# Mutating a minibinder against LptA

The target was LptA, a lipopolysaccharide export protein from Paracoccaceae: MLRPLMIALLLSAGPAAAQNVAFGGMRADTSAPVEVSADNLSVDQSDGSAVFSGNVVIGQGEMRLAAERVTVIYAEGGQDRIKALKAEGAVTLVSGTDAAEAAEADYDVESGIVVLSGDVVLTQGRNVLTGDRMRVDIGAGTAQVEGRVRSVLQPGGN

The starting design was a 72-residue minibinder: PPFLFALLPIFRSRRDPRLFELVVRRMRRLARRLAARGYRVIFVIVKNRGYNDYDDYYDYYTVYLLYFPRPP

The two are predicted to dock like this:
């Protein structure tokens, strides 16, 4: 089973608190309902693919992900199970007071992992991190920024 | 079938936004109750700007509630 990425998962390893940052502060509840709003939904009859477009917002608990377009990715074995939501176009992910921007995101609904890619900018208060890719574990409230990581600390003026 | 088409489009309201808000609130509450019982729930709101009217172009909303048992 090459697809049980759910297991192998990808990922394995612990995120590592030492090289990572908090995101959303452990407030995400991955068992909460996922809410999706959009201006349009298009379904291709030939393969059942579904695309949300126009002001798309995906929410779960306090987490909100906004994009211009979101495509449903089905799990292997049929169209009755959803593996992921792929977001494109001015992606913004917000949880609590933390926010991240990227060109794309892949949200694995089963694991609660969001991977942002494409000019990632993470903002936490006055702290800004930039990188090529950011992996967020919604359930743990942690994130890892990778790829040409740059950090800017902007202490508030007195 | 795709989860987003597994439900009925439940409500459309253009003239009474309070009714739409009430329906969404009740559906959201149902979604939370199903999630608490162990279901994976996806709640969907699609805002449509139909043009199937001749001169009376209007907006309407289709609301879906999808729920599945969680995998073990």
């Amino acid at each position: 089973m090459l697809r049980p990425l759910m297991i192998a998962l990808l990922l394995s390893a612990g995120p590592a608190a030492a090289q990572n940052v908090a995101f959303g502060g452990m407030r995400a509840d991955t068992s909460a309902p996922v809410e999706v709003s959009a201006d349009n939904l298009s379904v291709d009859q030939s393969d059942g693919s579904a695309v949300f477009s126009g002001n798309v917002v995906i929410g779960q608990g306090e987490m909100r992900l906004a994009a211009e377009r979101v495509t449903v990715i089905y799990a292997e074995g049929g169209q009755d199970r959803i593996k992921a939501l792929k977001a494109e176009g001015a992606v913004t992910l917000v949880s609590g007071t933390d926010a991240a921007e990227a060109a794309e995101a892949d949200y694995d609904v089963e694991s609660g992992i969001v991977v942002l890619s494409g000019d990632v900018v993470l903002t936490q208060g006055r702290n800004v991190l930039t990188g090529d890719r950011m992996r967020v574990d919604i359930g743990a409230g942690t994130a890892q920024v990778e790829g040409r990581v740059r950090s800017v600390l902007q202490p508030g003026g007195n | 079938p795709p989860f987003l088409f597994a439900l009925l489009p439940i409500f459309r309201s253009r003239r009474d936004p309070r009714l739409f808000e009430l329906v969404v609130r009740r559906m959201r509450r149902l979604a939370r109750r199903l999630a608490a019982r162990g279901y994976r729930v996806i709640f969907v709101i699609v805002k449509n700007r139909g043009y199937n009217d001749y001169d009376d172009y209007y907006d309407y909303y289709t609301v879906y509630l999808l729920y599945f048992p969680r995998p073990p």

The site centered on an LptA strand running from Val34 to Leu41. The binder's strand 2 paired with it through backbone hydrogen bonds, while binder helix 1 lay against LptA Pro33 and Glu35. Below, target residues are labeled as LptA's, and all others belong to the binder.

Every structure and outcome here was computed, not measured. Each variant was built from, and compared with, the best design so far, called the template.

## A31V and P71Q

A31V with P71Q underperformed the starting design in silico. Ala31, in helix 1, had rested on LptA Pro33, while loop residue Pro71 only grazed LptA Arg81. Branched valine may have crowded the helix contact, but no reliable complex was predicted.

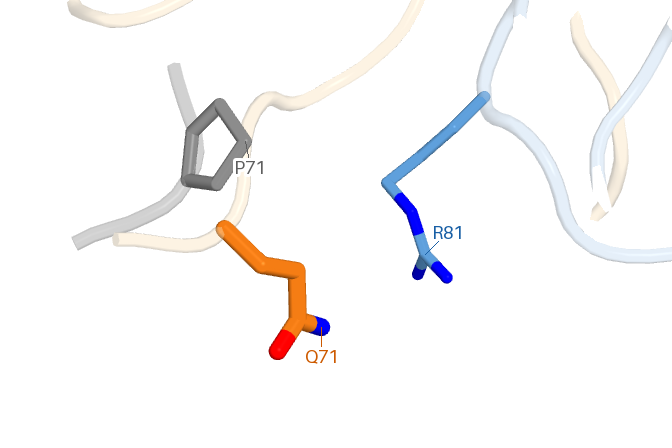
P71Q near LptA Arg81, with the old side chain gray, the new one orange and the target blue. Here and below, any dashes link polar atoms that lie close in one sampled model; the text goes by what most predictions agree on, which may be fewer bonds.

## R28N and R40V

Combining R28N and R40V also underperformed. Arg28, in helix 1, had formed a salt bridge with LptA Glu35, and Arg40, in strand 2, had hydrogen-bonded to the backbone of LptA Val109. The variant's placement was uncertain, but neither replacement offered arginine's charge or reach.

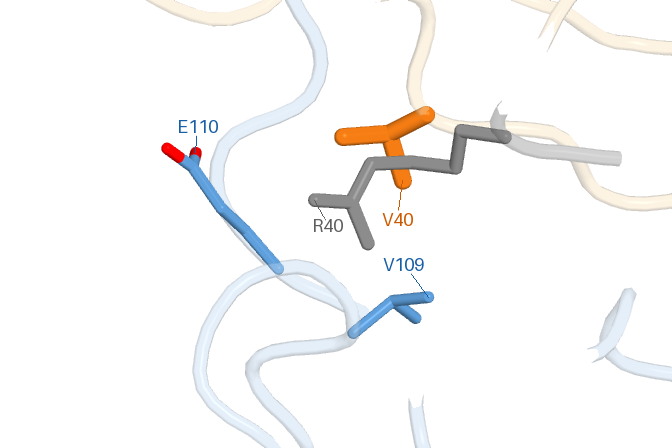
R40V beside LptA Val109 and Glu110.

## R32Y and I45T

R32Y with I45T outperformed the template in silico and replaced it. In helix 1, Tyr32 lay against LptA Pro33 as arginine had, and aromatic rings generally suit proline. In strand 2, Thr45 kept the backbone bonds to LptA Val36 and Ala38 but lost contact with LptA Ser37. Elsewhere, Asn48 gained a backbone bond to LptA Asp39. Longer strand pairing may have helped, though neither mutation was tested alone.

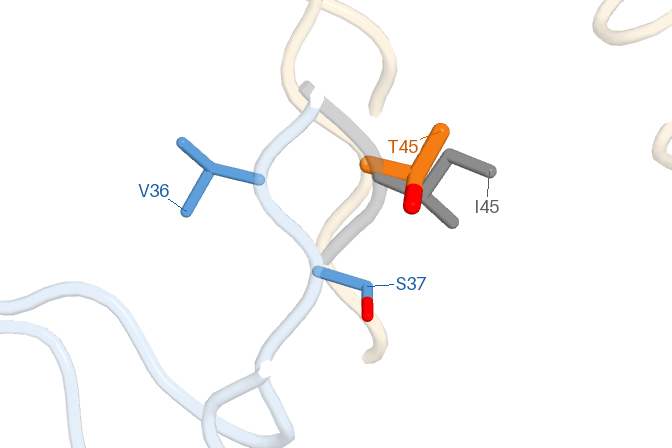
I45T with LptA Val36 and Ser37.

## F43Y and V46A

The F43Y and V46A variant underperformed by a wide margin and could not be placed confidently. In strand 2, Phe43 had leaned on LptA Glu35, and Val46 on LptA Asn40 and Leu41. Either the added hydroxyl or the lost hydrophobic bulk could have been responsible.

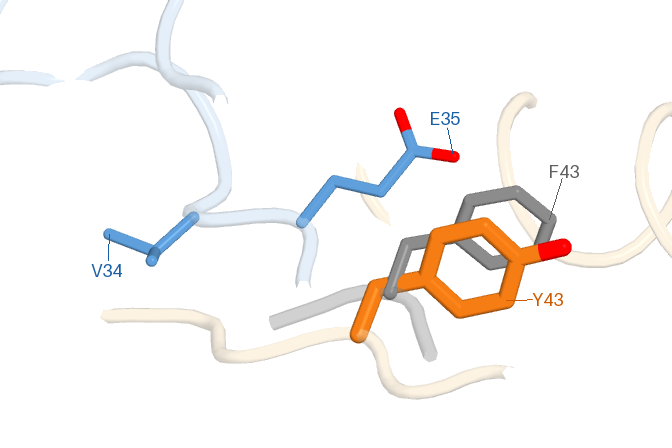
F43Y next to LptA Val34 and Glu35.

## Y32N and I42V

Together, Y32N and I42V underperformed. Asn32 only brushed LptA Pro33, where tyrosine had packed. In strand 2, Ile42 had lightly touched LptA Val34 and Val36, and valine grazed just the former. Asn48 also lost its backbone bond, so the interface seemed to loosen in several places.

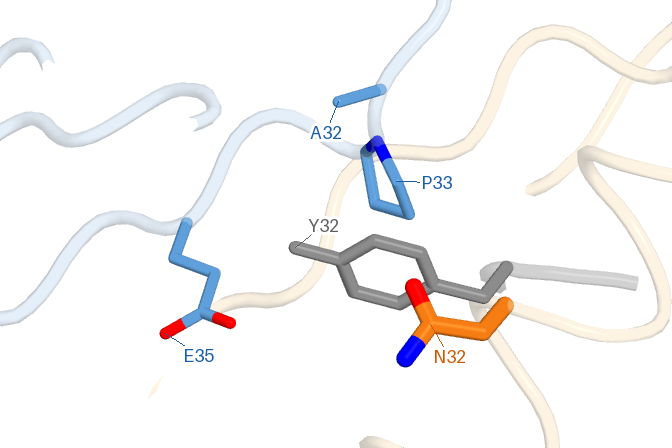
Y32N with LptA Ala32, Pro33 and Glu35.

## A31V and R49H

A31V paired with R49H underperformed heavily, yielding no dependable complex. Arg49, in strand 2, had only skimmed LptA Asn40, so its contacts explained little. Crowding of LptA Pro33 by Val31 was again possible.

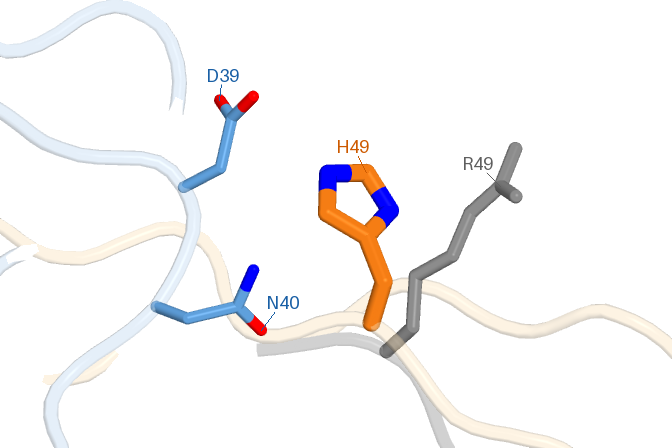
R49H near LptA Asp39 and Asn40.

## I42F and F43I

With I42F and F43I, the design outperformed the template in silico, and both mutations were carried forward. Where Ile42 had made glancing contacts, Phe42 nestled against LptA Val34, Ile82 and Val109. Ile43 preserved the backbone bonds to LptA Val34 and Val36 and the contact with LptA Glu35.

The binder also shifted, bringing Tyr32 against LptA Ala32 and Thr45 against LptA Ser37, while losing the Asn48 bond and Tyr64's contact with LptA Leu41. Better filling of the hydrophobic patch plausibly outweighed those losses.

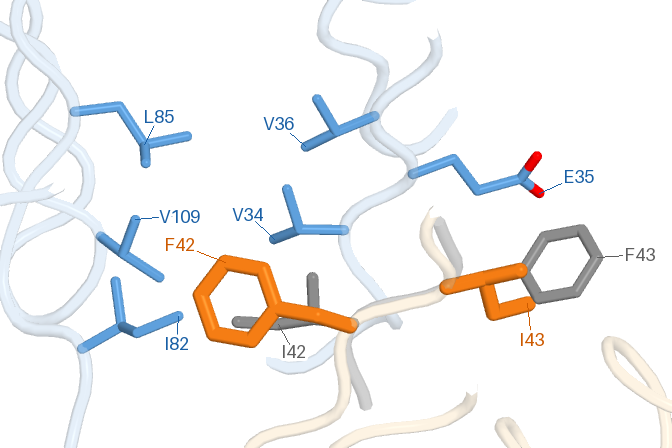
I42F and F43I among LptA Val34, Glu35, Val36, Ile82, Leu85 and Val109.

## A35L and V41I

A35L plus V41I greatly underperformed. Ala35 on the helix and Val41 on the strand had both pressed against LptA Pro33. No convincing arrangement emerged with the larger side chains, suggesting little spare room around that proline.

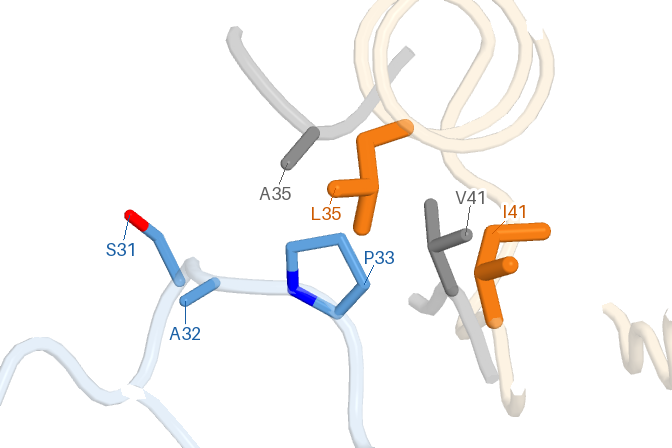
A35L and V41I around LptA Ser31, Ala32 and Pro33.

## R28H and F42M

The variant carrying R28H and F42M underperformed sharply. His28 traded the salt bridge with LptA Glu35 for a hydrogen bond. Met42 touched LptA Val34, Val36 and Ile82 but no longer LptA Val109. The cost could have come from the lost charge, the flexible chain replacing a rigid ring, or both.

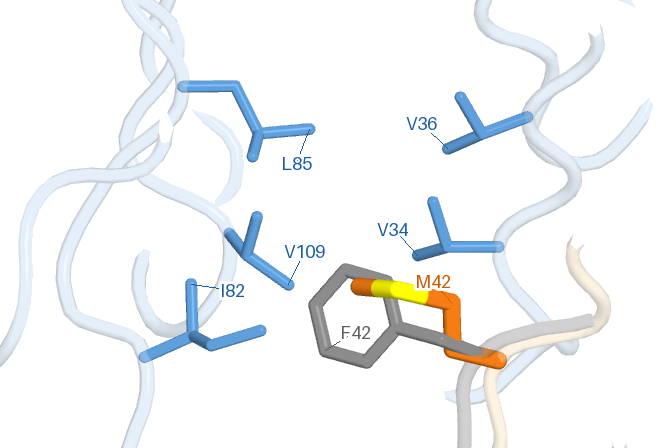
F42M facing LptA Val34, Val36, Ile82 and Val109.

## F42I and K47M

F42I with K47M underperformed by a large margin. Of phenylalanine's partners, Ile42 retained only LptA Val34. Met47, farther along strand 2, kept lysine's backbone bond to LptA Ala38. The contacts pointed toward position 42, although losing the lysine's charge may also have mattered.

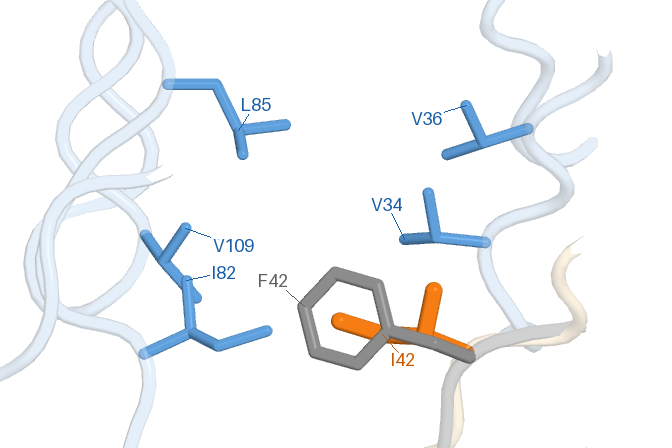
F42I with LptA Val34, Val36, Ile82 and Val109.

## K47E and F68L

The combination of K47E and F68L underperformed. Glu47 kept the backbone bond but brought a negative charge close to LptA Asp39. In strand 3, Leu68 scarcely reached LptA Arg81 and Ile82, which phenylalanine had covered. Both repulsion and thinner packing were plausible causes.

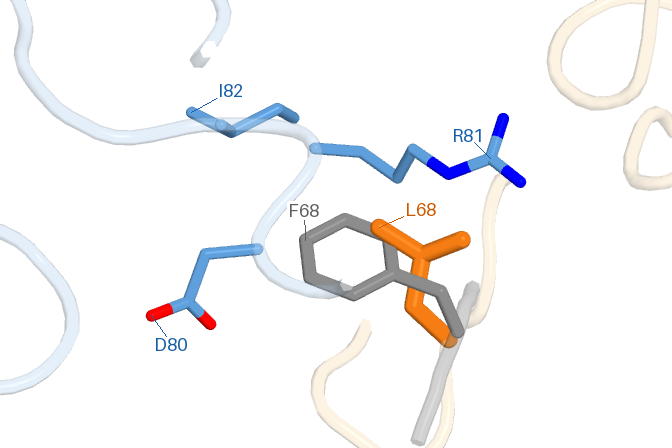
F68L beside LptA Asp80, Arg81 and Ile82.

## R28A and L66Q

R28A and L66Q together underperformed severely, leaving the binder's position unresolved. Alanine could not replace Arg28's salt bridge to LptA Glu35. Leu66, in strand 3, had hardly touched LptA Ile82, so a polar residue there might instead have disturbed the binder's own packing.

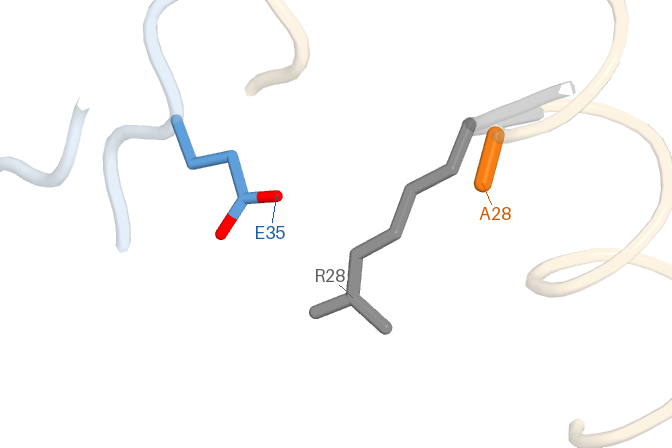
R28A opposite LptA Glu35.

## F42L

On its own, F42L roughly matched the template in silico, and Phe42 stayed. Leucine held on to LptA Val34 and Ile82 while giving up LptA Val109, and Leu4 gained contact with LptA Arg81. An aromatic ring was apparently not essential.

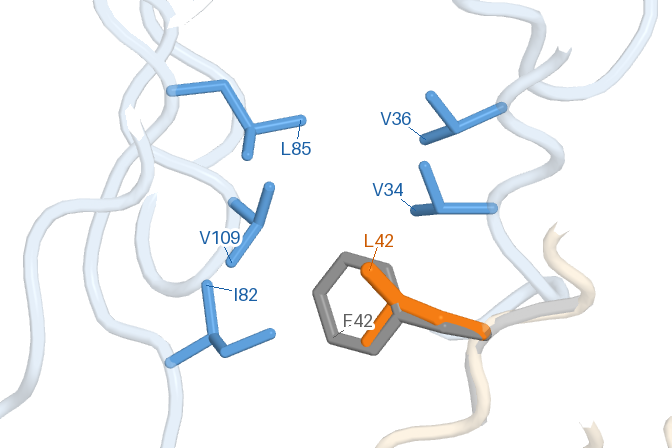
F42L among LptA Val34, Val36, Ile82 and Val109.

## F42V

The single mutation F42V underperformed dramatically. Valine packed against only LptA Val34, and Arg40 lost its hydrogen bonds to the backbone of LptA Thr30 and Val109. Set beside leucine, this suggested that position 42 needed enough length to reach LptA Ile82.

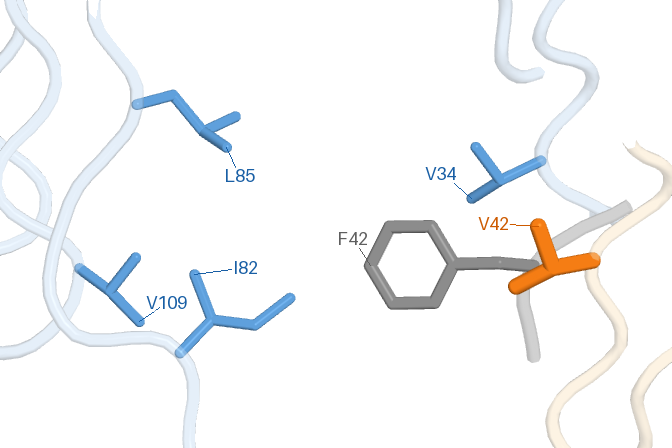
F42V with LptA Val34, Ile82, Leu85 and Val109.

## V41L

V41L alone underperformed by a wide margin, with no trustworthy complex. Val41 had touched LptA Pro33 and formed a backbone bond with LptA Val34. Leucine favors strands less than valine does, but strand-friendly isoleucine had also fared poorly alongside A35L, making excess size the simpler inference.

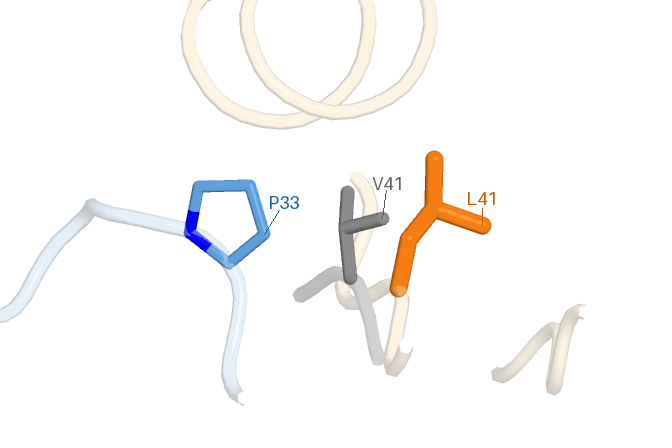
V41L next to LptA Pro33.

## F3P

F3P outperformed the template in silico and took its place. Phe3, in the N-terminal loop, had lain against LptA Asp80 and Arg81, whereas proline merely brushed LptA Gln79. However, Leu4 now packed against LptA Arg81, and Tyr64 regained LptA Leu41. The benefit was probably indirect, with proline's restricted backbone helping to position the loop.

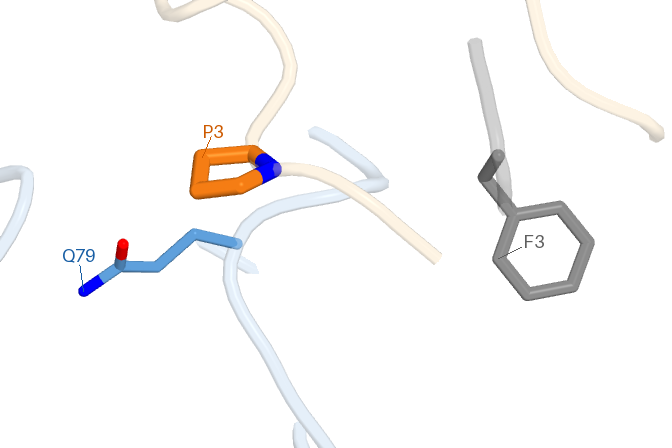
F3P near LptA Gln79, with the old binder overlaid on the new pose.

## P71G

P71G performed about level with the template and was not kept. Pro71 had by now settled against LptA Glu110, while glycine only skimmed LptA Arg81. A new hydrogen bond between Pro69's backbone and that arginine may have offset the loss.

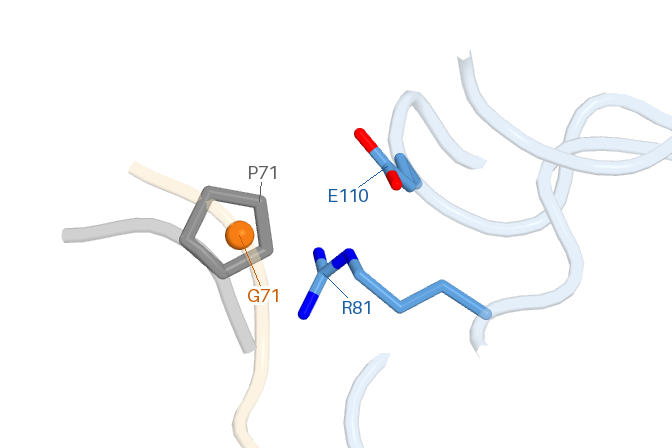
P71G with LptA Arg81 and Glu110.

## A31F and K47L

A31F combined with K47L underperformed badly and gave no reliable placement. Lys47 had bonded to LptA Ala38 through its backbone, which leucine could also do in principle. A bulky ring replacing Ala31 against LptA Pro33 seemed the likelier problem, though it was not isolated.

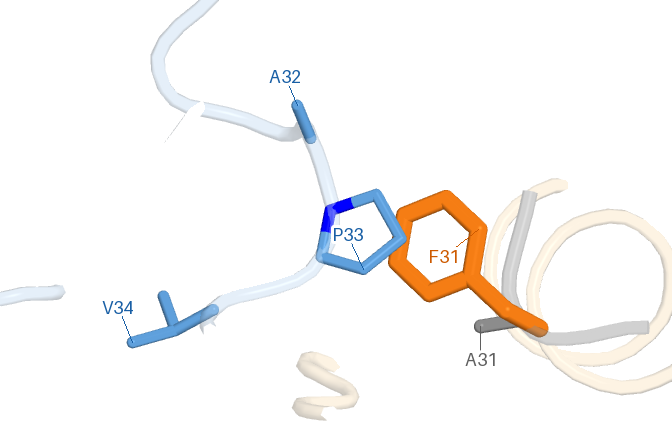
A31F beside LptA Ala32, Pro33 and Val34, with the variant overlaid on the earlier design's pose.

## L4G and R40I

The L4G and R40I variant underperformed. Loop residue Leu4 had made a backbone bond to LptA Gln79 and packed along LptA Asp80, Arg81 and Ile82, but glycine managed only faint contacts. Ile40 lost arginine's hydrogen bonds to LptA Thr30 and Val109. Either loss could have explained the result.

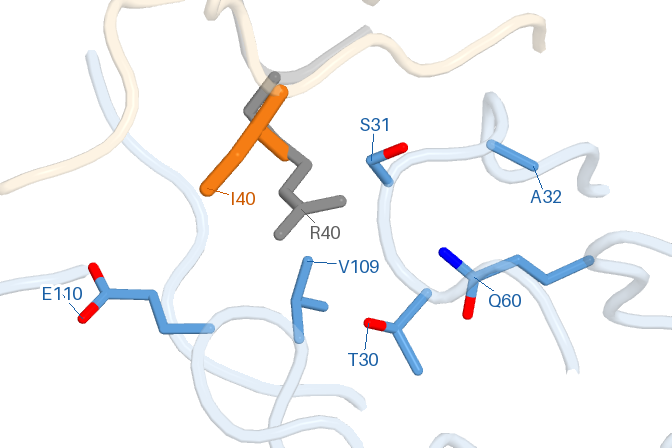
R40I near LptA Thr30, Val109 and Glu110.

## The final design

The best design carried F3P, R32Y, I42F, F43I and I45T, and far outperformed the start in silico, with a confidently predicted interface.

Its sequence was: PPPLFALLPIFRSRRDPRLFELVVRRMRRLAYRLAARGYRVFIVTVKNRGYNDYDDYYDYYTVYLLYFPRPP

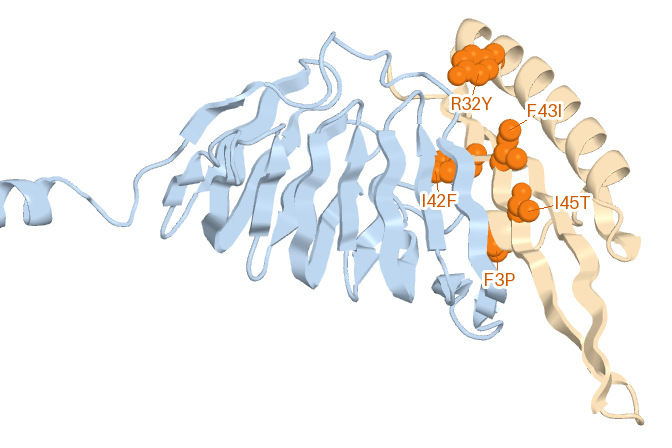
The final complex, with LptA pale blue, the binder pale orange and the mutated side chains as orange spheres.

## What LptA wants from a binder

The predictions favored a binder strand paired through positions 41, 43, 45 and 47 with the backbone of LptA Val34, Val36 and Ala38. Position 42 did best with phenylalanine or leucine spanning LptA Val34 and Ile82. Around LptA Pro33, the preferred arrangement was compact Ala31, Ala35 and Val41, with Tyr32 alongside.

Arginines supplied the polar anchors, Arg28 for LptA Glu35 and Arg40 for the target's loop backbone, although both were changed only in double mutants. Proline was favored over phenylalanine at position 3. Leu4 and Phe68 covered LptA Arg81 and Ile82, while Phe5, never mutated, occupied a hydrophobic patch including LptA Leu41, Phe52 and Val72.

The models disfavored valine at 42 and extra bulk around LptA Pro33. Less certainly, the paired mutations argued against removing either arginine anchor, shrinking Leu4 or Phe68, or placing an acidic side chain near LptA Asp39.